# Shaping a nanobody against YloU

This site on YloU, an alkaline shock family protein from Actinomycetes, poses a mixed chemical problem. Its strands set valine and phenylalanine among lysine, arginine and glutamate, beside loops of small and acidic residues. A binder has to negotiate greasy surface and charge together.

The target sequence: MSTIDQRHAPVNTEPMRQAFAHEAVVAMEADGDIRALGAAITVALCGHWEHDPPCPLAPHHTAAERFGAKIRLRVLFATDPAAEADVRGRIEGALARTGLNGPDGVTTRWQVHSARPSPVREDEAEHAERLVQA

The starting nanobody, numbered sequentially along its chain: QVQLVETGGGLVQAGGSLRLSCAASGNIISNYDVGWYRQAPGKQRELVAAILTNGNAYYADSVQGRFTISRDNAKNAVYLQMNSLTPEDTAVYFCNAVGFRTDSGLRVYQYWGQGTQVTVSS

Predicted structure:
């Protein structure tokens, strides 16, 4: 007679990651490196800008497009819905700073003009799914 | 709908000055960010200066201190004062107007002028 009492944990009921978007407009000098904006967001969400594994808090992608002295930003991110507000606060905090020192010692400066939540767009659905599964 | 016309280009000796004008019709240019771009032969178009709707101005490092962008709302125009010109400033200069709208998501509208040639001889 030998029975091993096996307890199966219930199916994991942790909230799944969901996709969200945040958009912003930032002003920058004509020669400013727009890549610094994505770097600042990654530092705020994941710690340093090292190329370590995907961000545990919020896998994300930052798109930036320059229009004169303004840059349109869009951050697509995946996180636990309970963490959504924290992630958005970190994004806005990163953009509210006046700049970022790069790994090459060059300081890139900017000023945020607007930032707000945005719905995930239909044409982003495939990319959003990849972030959710990352 | 905005139509932009650049004037004030021409030939000038090194060390000289020119004033470019970007006049708008069909809408009020003070509702737009306005930028001056330039494109030299074989090079990509680059932003030289911009003035935002709030009046803040931004410049490329190569022209900082030599060029000044300004608005004249009464004439519905934006100007680029170019001083201490060098042959490296030789290019076609384009005016650009950019508007941002948020009434159905963030949308960006752009308009371009036809360009005006600036040639700086040594």
């Amino acid at each position: 007679m030998s029975t091993i009492d096996q307890r199966h944990a219930p199916v994991n009921t942790e909230p799944m990651r969901q996709a969200f978007a945040h958009e912003a407009v930032v002003a920058m000098e004509a020669d400013g490196d727009i890549r610094a904006l994505g770097a600042a967001i990654t530092v705020a969400l994941c710690g340093h800008w090292e190329h370590d594994p995907p961000c545990p808090l919020a896998p994300h992608h930052t798109a930036a497009e320059r229009f004169g002295a303004k840059i349109r930003l869009r951050v697509l991110f995946a996180t636990d819905p309970a963490a959504e507000a924290d992630v958005r606060g970190r994004i806005e905090g990163a953009l509210a700073r006046t700049g970022l020192n790069g790994p090459d010692g060059v300081t890139t400066r900017w000023q945020v003009h607007s930032a707000r939540p945005s719905p995930v767009r239909e044409d982003e659905a495939e990319h959003a799914e990849r972030l959710v599964q990352a | 709908q905005v139509q932009l016309v650049e004037t004030g280009g021409g030939l000038v000796q090194a060390g000289g000055s020119l004033r470019l004008s970007c006049a708008a019709s069909g809408n009020i240019i003070s509702n737009y960010d306005v930028g001056w771009y330039r494109q030299a032969p074989g090079k990509q178009r680059e932003l030289v200066a911009a003035i935002l709707t709030n009046g803040n101005a931004y410049y490329a490092d190569s022209v900082q201190g030599r060029f000044t962008i300004s608005r004249d709302n009464a004439k519905n125009a934006v100007y680029l004062q170019m001083n201490s010109l060098t042959p490296e400033d030789t290019a076609v200069y384009f005016c650009n107007a950019v508007g941002f709208r948020t009434d159905s998501g963030l949308r960006v509208y752009q308009y371009w002028g036809q360009g005006t040639q600036v040639t700086v001889s040594s």

Initially, the binder's third complementarity-determining loop, CDR3, covers target E23, V25, F67, K70 and R72. Binder D33 forms a salt bridge with target K70, while CDR2 and the framework meet the target's loops. All structures and binding changes here are computed, with none measured in the lab. Each design edits the parent sequence, meaning the best one so far.

1. Would L52D hurt the binder's grip? No, predicted binding holds about steady. In CDR2, L52 rests against target K70, which aspartate only grazes, and packing also fades between binder D33 and target K70 and between binder Y58 and target M28. Attraction to the lysine may offset those losses. The parent sequence keeps leucine.

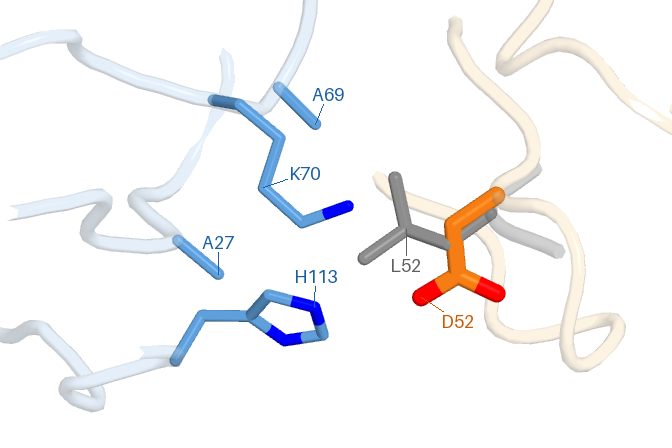
L52D near target A27, A69, K70 and H113, with the old side chain gray, the new one orange and target residues blue. Throughout, dashed lines are the polar contacts of just the one model drawn; only those that persist from model to model count as bonds in the text.

2. Could T102R give the binder a tighter hold? No, the predicted hold is far looser. T102 in CDR3 sits just within reach of target R116, and the variant has no reliable placement. Repulsion between the arginines is a plausible cause.

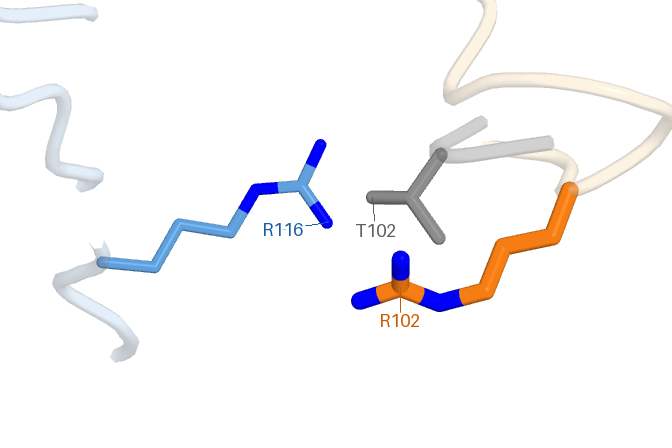
T102R overlaid on the parent's pose, beside target R116.

3. Is Y58A+F100H favourable or unfavourable for binding? Strongly unfavourable, by prediction. Binder Y58 lies across target A27, M28, E29 and A69, while binder F100 meets target V25 and K70. Removing one ring and making the other smaller and more polar probably sacrifices packing, but no dependable pose emerges, and neither edit can be blamed alone.

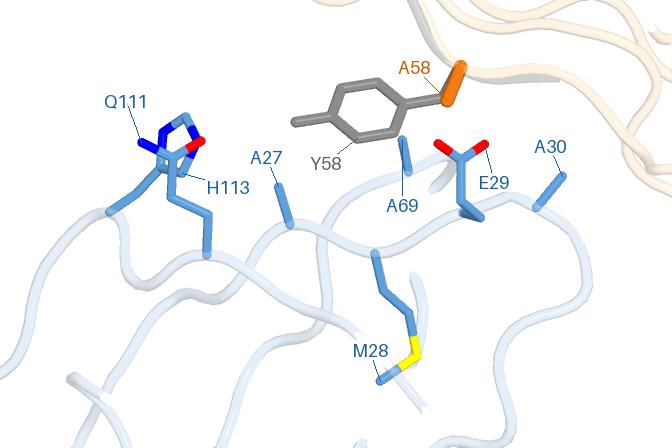
Y58A overlaid on the parent's pose, near target A27, M28, E29 and A69.

4. What does Y58W do to binding strength? Predicted strength drops sharply. The tyrosine's contacts around target A27 to E29 give way to an uncertain pose. An aromatic ring alone seems insufficient in this CDR2 position: tryptophan may be too broad, or the hydroxyl may matter.

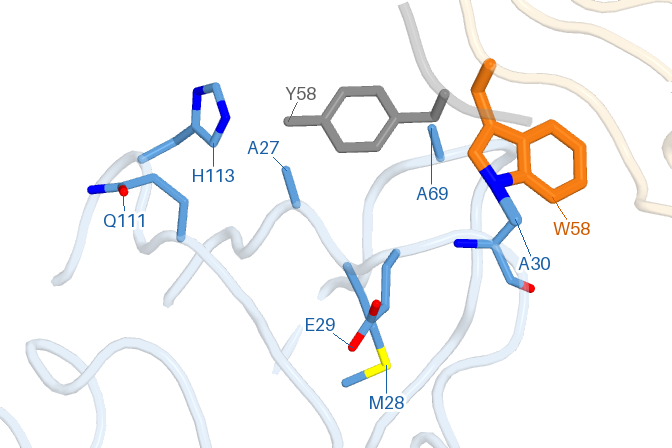
Y58W beside target A27, M28, E29 and A69.

5. Would L106I+R107E help or hurt the interaction? It is predicted to help. Binder I106 keeps leucine's contacts with target E23, V25 and R72, adds target A24, and makes a backbone hydrogen bond to R72. Binder R107 has no steady partner, whereas E107 brushes target R72. Binder F100 loses target V25. Isoleucine's preference for an extended backbone and glutamate's complementary charge could each contribute. Both edits enter the parent sequence.

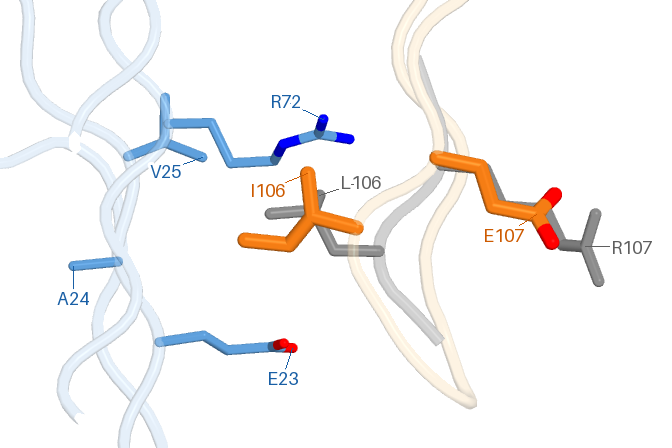
L106I+R107E with target E23, A24, V25 and R72.

6. Is N54F+F100Y affinity-enhancing, affinity-reducing or neutral? Computed to be heavily affinity-reducing. In the parent, binder N54 skims target H113 and binder F100 leans on target K70. The variant cannot be placed with confidence, so contacts do not reveal whether the new ring or the added hydroxyl is responsible.

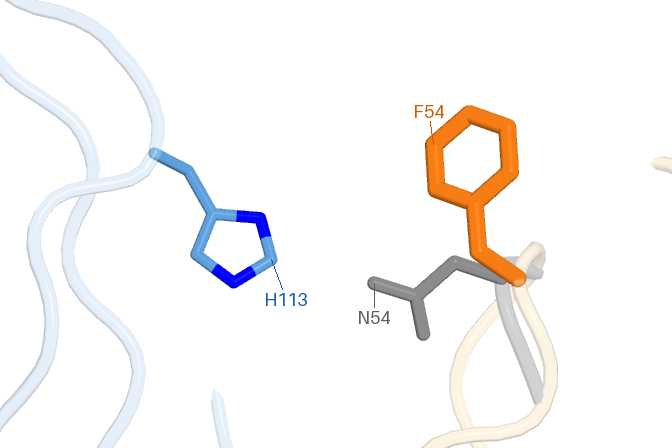
N54F overlaid on the parent's pose, beside target H113.

7. Would T102L hurt the binder's grip? No, it is expected to improve it. Leucine keeps threonine's glancing contact with target R116 and lightly reaches target S114. Elsewhere, binder F100 gains target V25 and F67, and binder D103 gains a backbone hydrogen bond to target R116. Leucine may settle CDR3 without the charge that arginine brings here. T102L is carried forward.

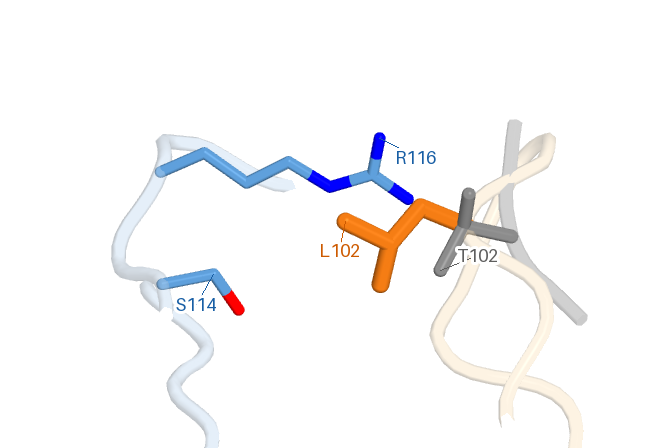
T102L with target S114 and R116.

8. Could V98I+F100W give a tighter hold? Yes, the modelled hold is tighter. Binder I98 presses on target F67, which valine scarcely reaches in the parent. Binder W100 retains target V25, F67 and K70 and extends to R72. Binder Y59 gains a backbone hydrogen bond to target E29, and the one to target R116 passes from binder D103 to L102. The larger side chains probably cover this patch better, with tryptophan suiting both greasy and positive neighbours. The pair joins the parent sequence, their separate shares unknown.

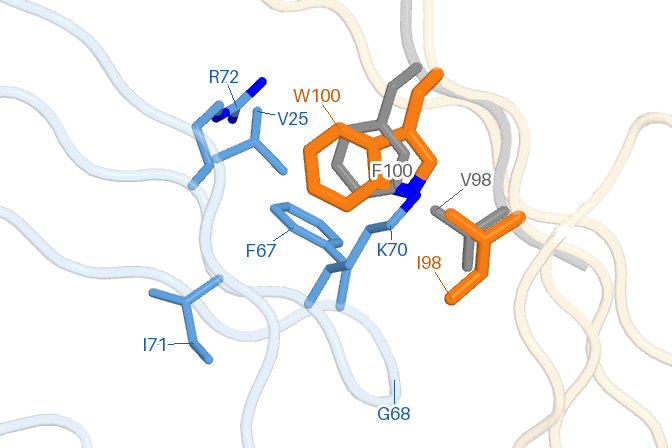
V98I+F100W with target V25, F67, K70 and R72.

9. Is W100F+I106D favourable or unfavourable? The prediction is very unfavourable. Binder F100 retains only target K70. Binder D106 trades isoleucine's packing for a salt bridge with target R116, but sits near the similarly charged target E23. Binder Y37, L102 and G105 lose their existing hydrogen bonds, though Y59 and G105 form new ones. The gains apparently cannot repay the losses.

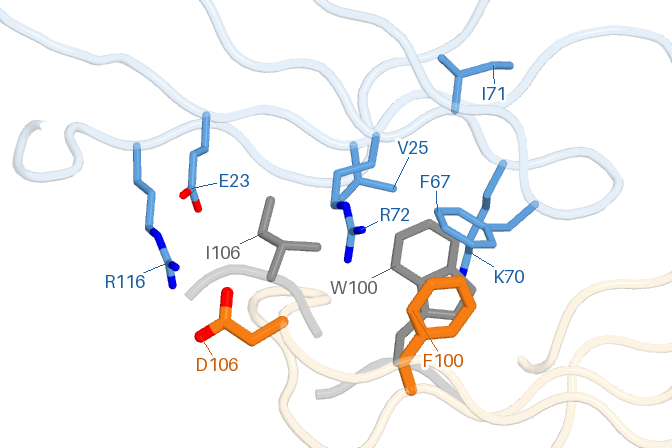
W100F+I106D with target E23, V25, K70, R72 and R116.

10. How does Y58L+S104W affect binding strength? It is predicted to decrease. Binder L58 only skims target M28, E29 and A69, where tyrosine fits closely, and binder Y59 loses its bond to target E29. Binder W104 gives up serine's faint contact with target R116 and finds no lasting partner. Lost tyrosine packing would fit the earlier results, though this pair does not isolate it.

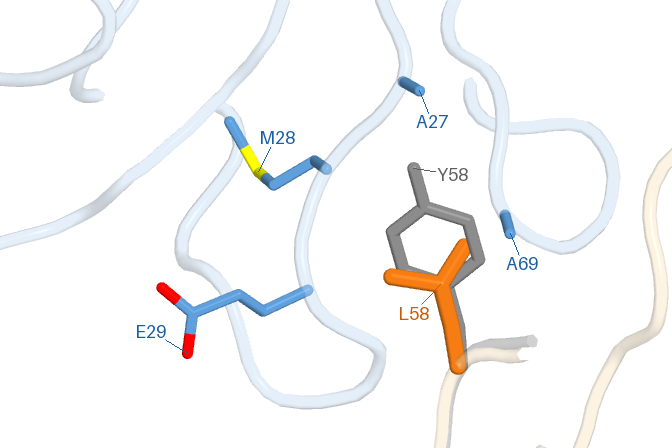
Y58L with target A27, M28, E29 and A69.

11. Would I106D+V108P help or hurt? It is expected to hurt badly. Binder D106 keeps the backbone bond to target R72 but none of isoleucine's packing. Binder V108 touches target F67 and R72, while proline keeps only F67. The binder shifts, losing hydrogen bonds to target G68 and R116. Lost hydrophobic cover and proline's constrained backbone may both matter.

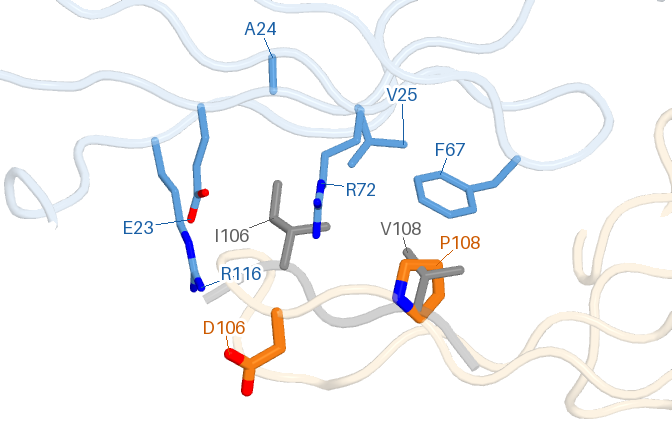
I106D+V108P with target E23, V25, F67 and R72.

12. Does S104R enhance affinity, reduce it or leave it alone? Predicted affinity is about the same. Binder S104 hardly meets target R116, and arginine makes no persistent contact, suggesting that it faces solvent. The parent sequence keeps serine.

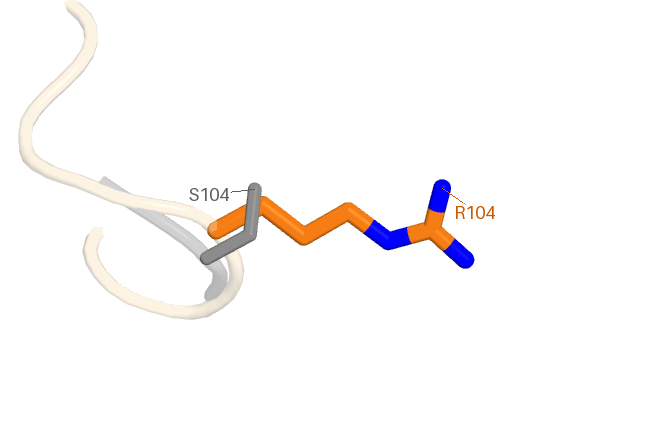
S104R, with no target residue close enough to draw.

13. Would S104F+I106Y hurt the grip? Yes, predicted binding weakens greatly. The pose moves: binder Y106 abandons isoleucine's patch and merely grazes target G38, while binder position 104 swaps a light touch on target R116 for one on target R35. Hydrogen bonds to target G68 and R116 disappear. Tyrosine may be too bulky here, although phenylalanine could contribute.

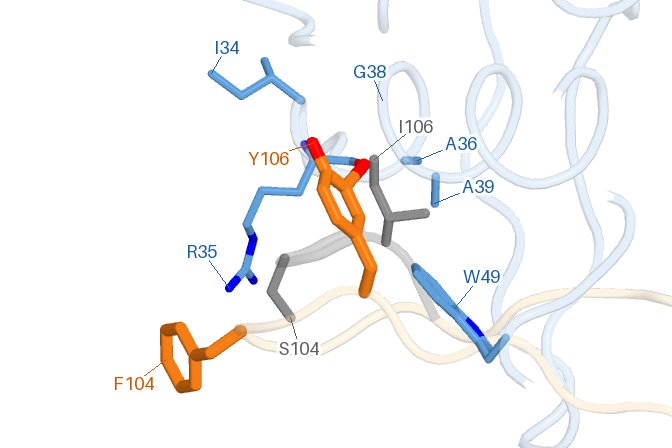
S104F+I106Y near target R35, G38 and W49, with the parent overlaid on the new pose.

14. Could W100F+I106G tighten the hold? No, the computed hold is much looser. Binder F100 keeps target F67 and K70 but loses V25 and R72. Binder G106 preserves only the backbone bond to target R72, and binder V108 also loses its packing there. Backbone bonding seems a poor substitute for side chains covering this patch.

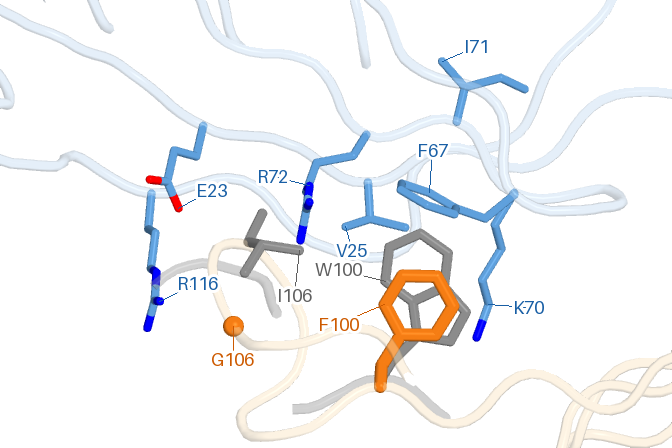
W100F+I106G with target V25, F67, K70 and R72.

15. Is A50W+V108T favourable or unfavourable? Markedly unfavourable in the prediction, with no trustworthy pose. Binder A50 just reaches target A69, so tryptophan may crowd that loop. Threonine puts a hydroxyl where binder V108 meets target F67 and R72. Either edit could be responsible.

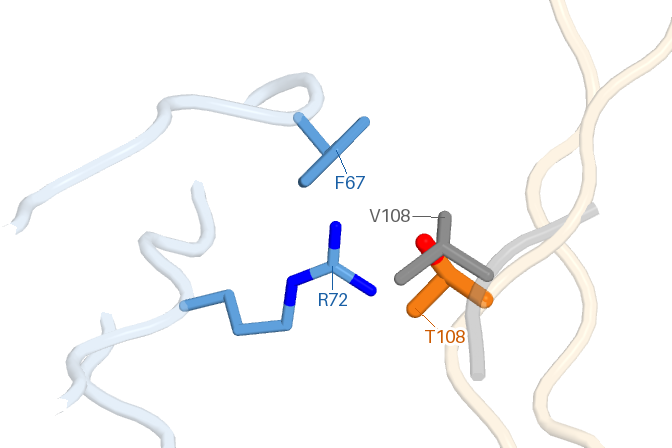
V108T overlaid on the parent's pose, beside target F67 and R72.

The best overall is design 8, carrying V98I+F100W+T102L+I106's parent edit L106I and R107E. It is predicted to bind far better than the start, with a confidently modelled interface.

Its sequence: QVQLVETGGGLVQAGGSLRLSCAASGNIISNYDVGWYRQAPGKQRELVAAILTNGNAYYADSVQGRFTISRDNAKNAVYLQMNSLTPEDTAVYFCNAIGWRLDSGIEVYQYWGQGTQVTVSS

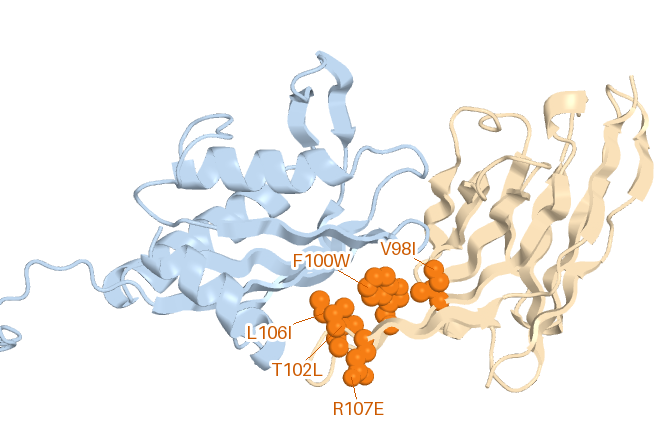
The final complex, with the target pale blue, the binder pale orange and side chains that differ from the start as orange spheres.

The predictions favour hydrophobic cover over target V25, F67, K70 and R72: a broad tryptophan at binder position 100, flanked by branched I98, I106 and V108. They prefer tyrosine at binder position 58 and leucine at 102, with glutamate at 107 supported only alongside I106. Around this core, the best design keeps binder D33's salt bridge to target K70 and hydrogen bonds from binder Y37 to target G68 and from binder L102 and G105 to target R116.

Binder positions 52 and 104 each tolerate the charged residue tried alone there. The predictions argue against binder arginine at 102 or tryptophan at 58 and, from paired edits only, against shrinking 58 or 100, putting aspartate, glycine or tyrosine at 106, proline or threonine at 108, or large rings at 50 and 54.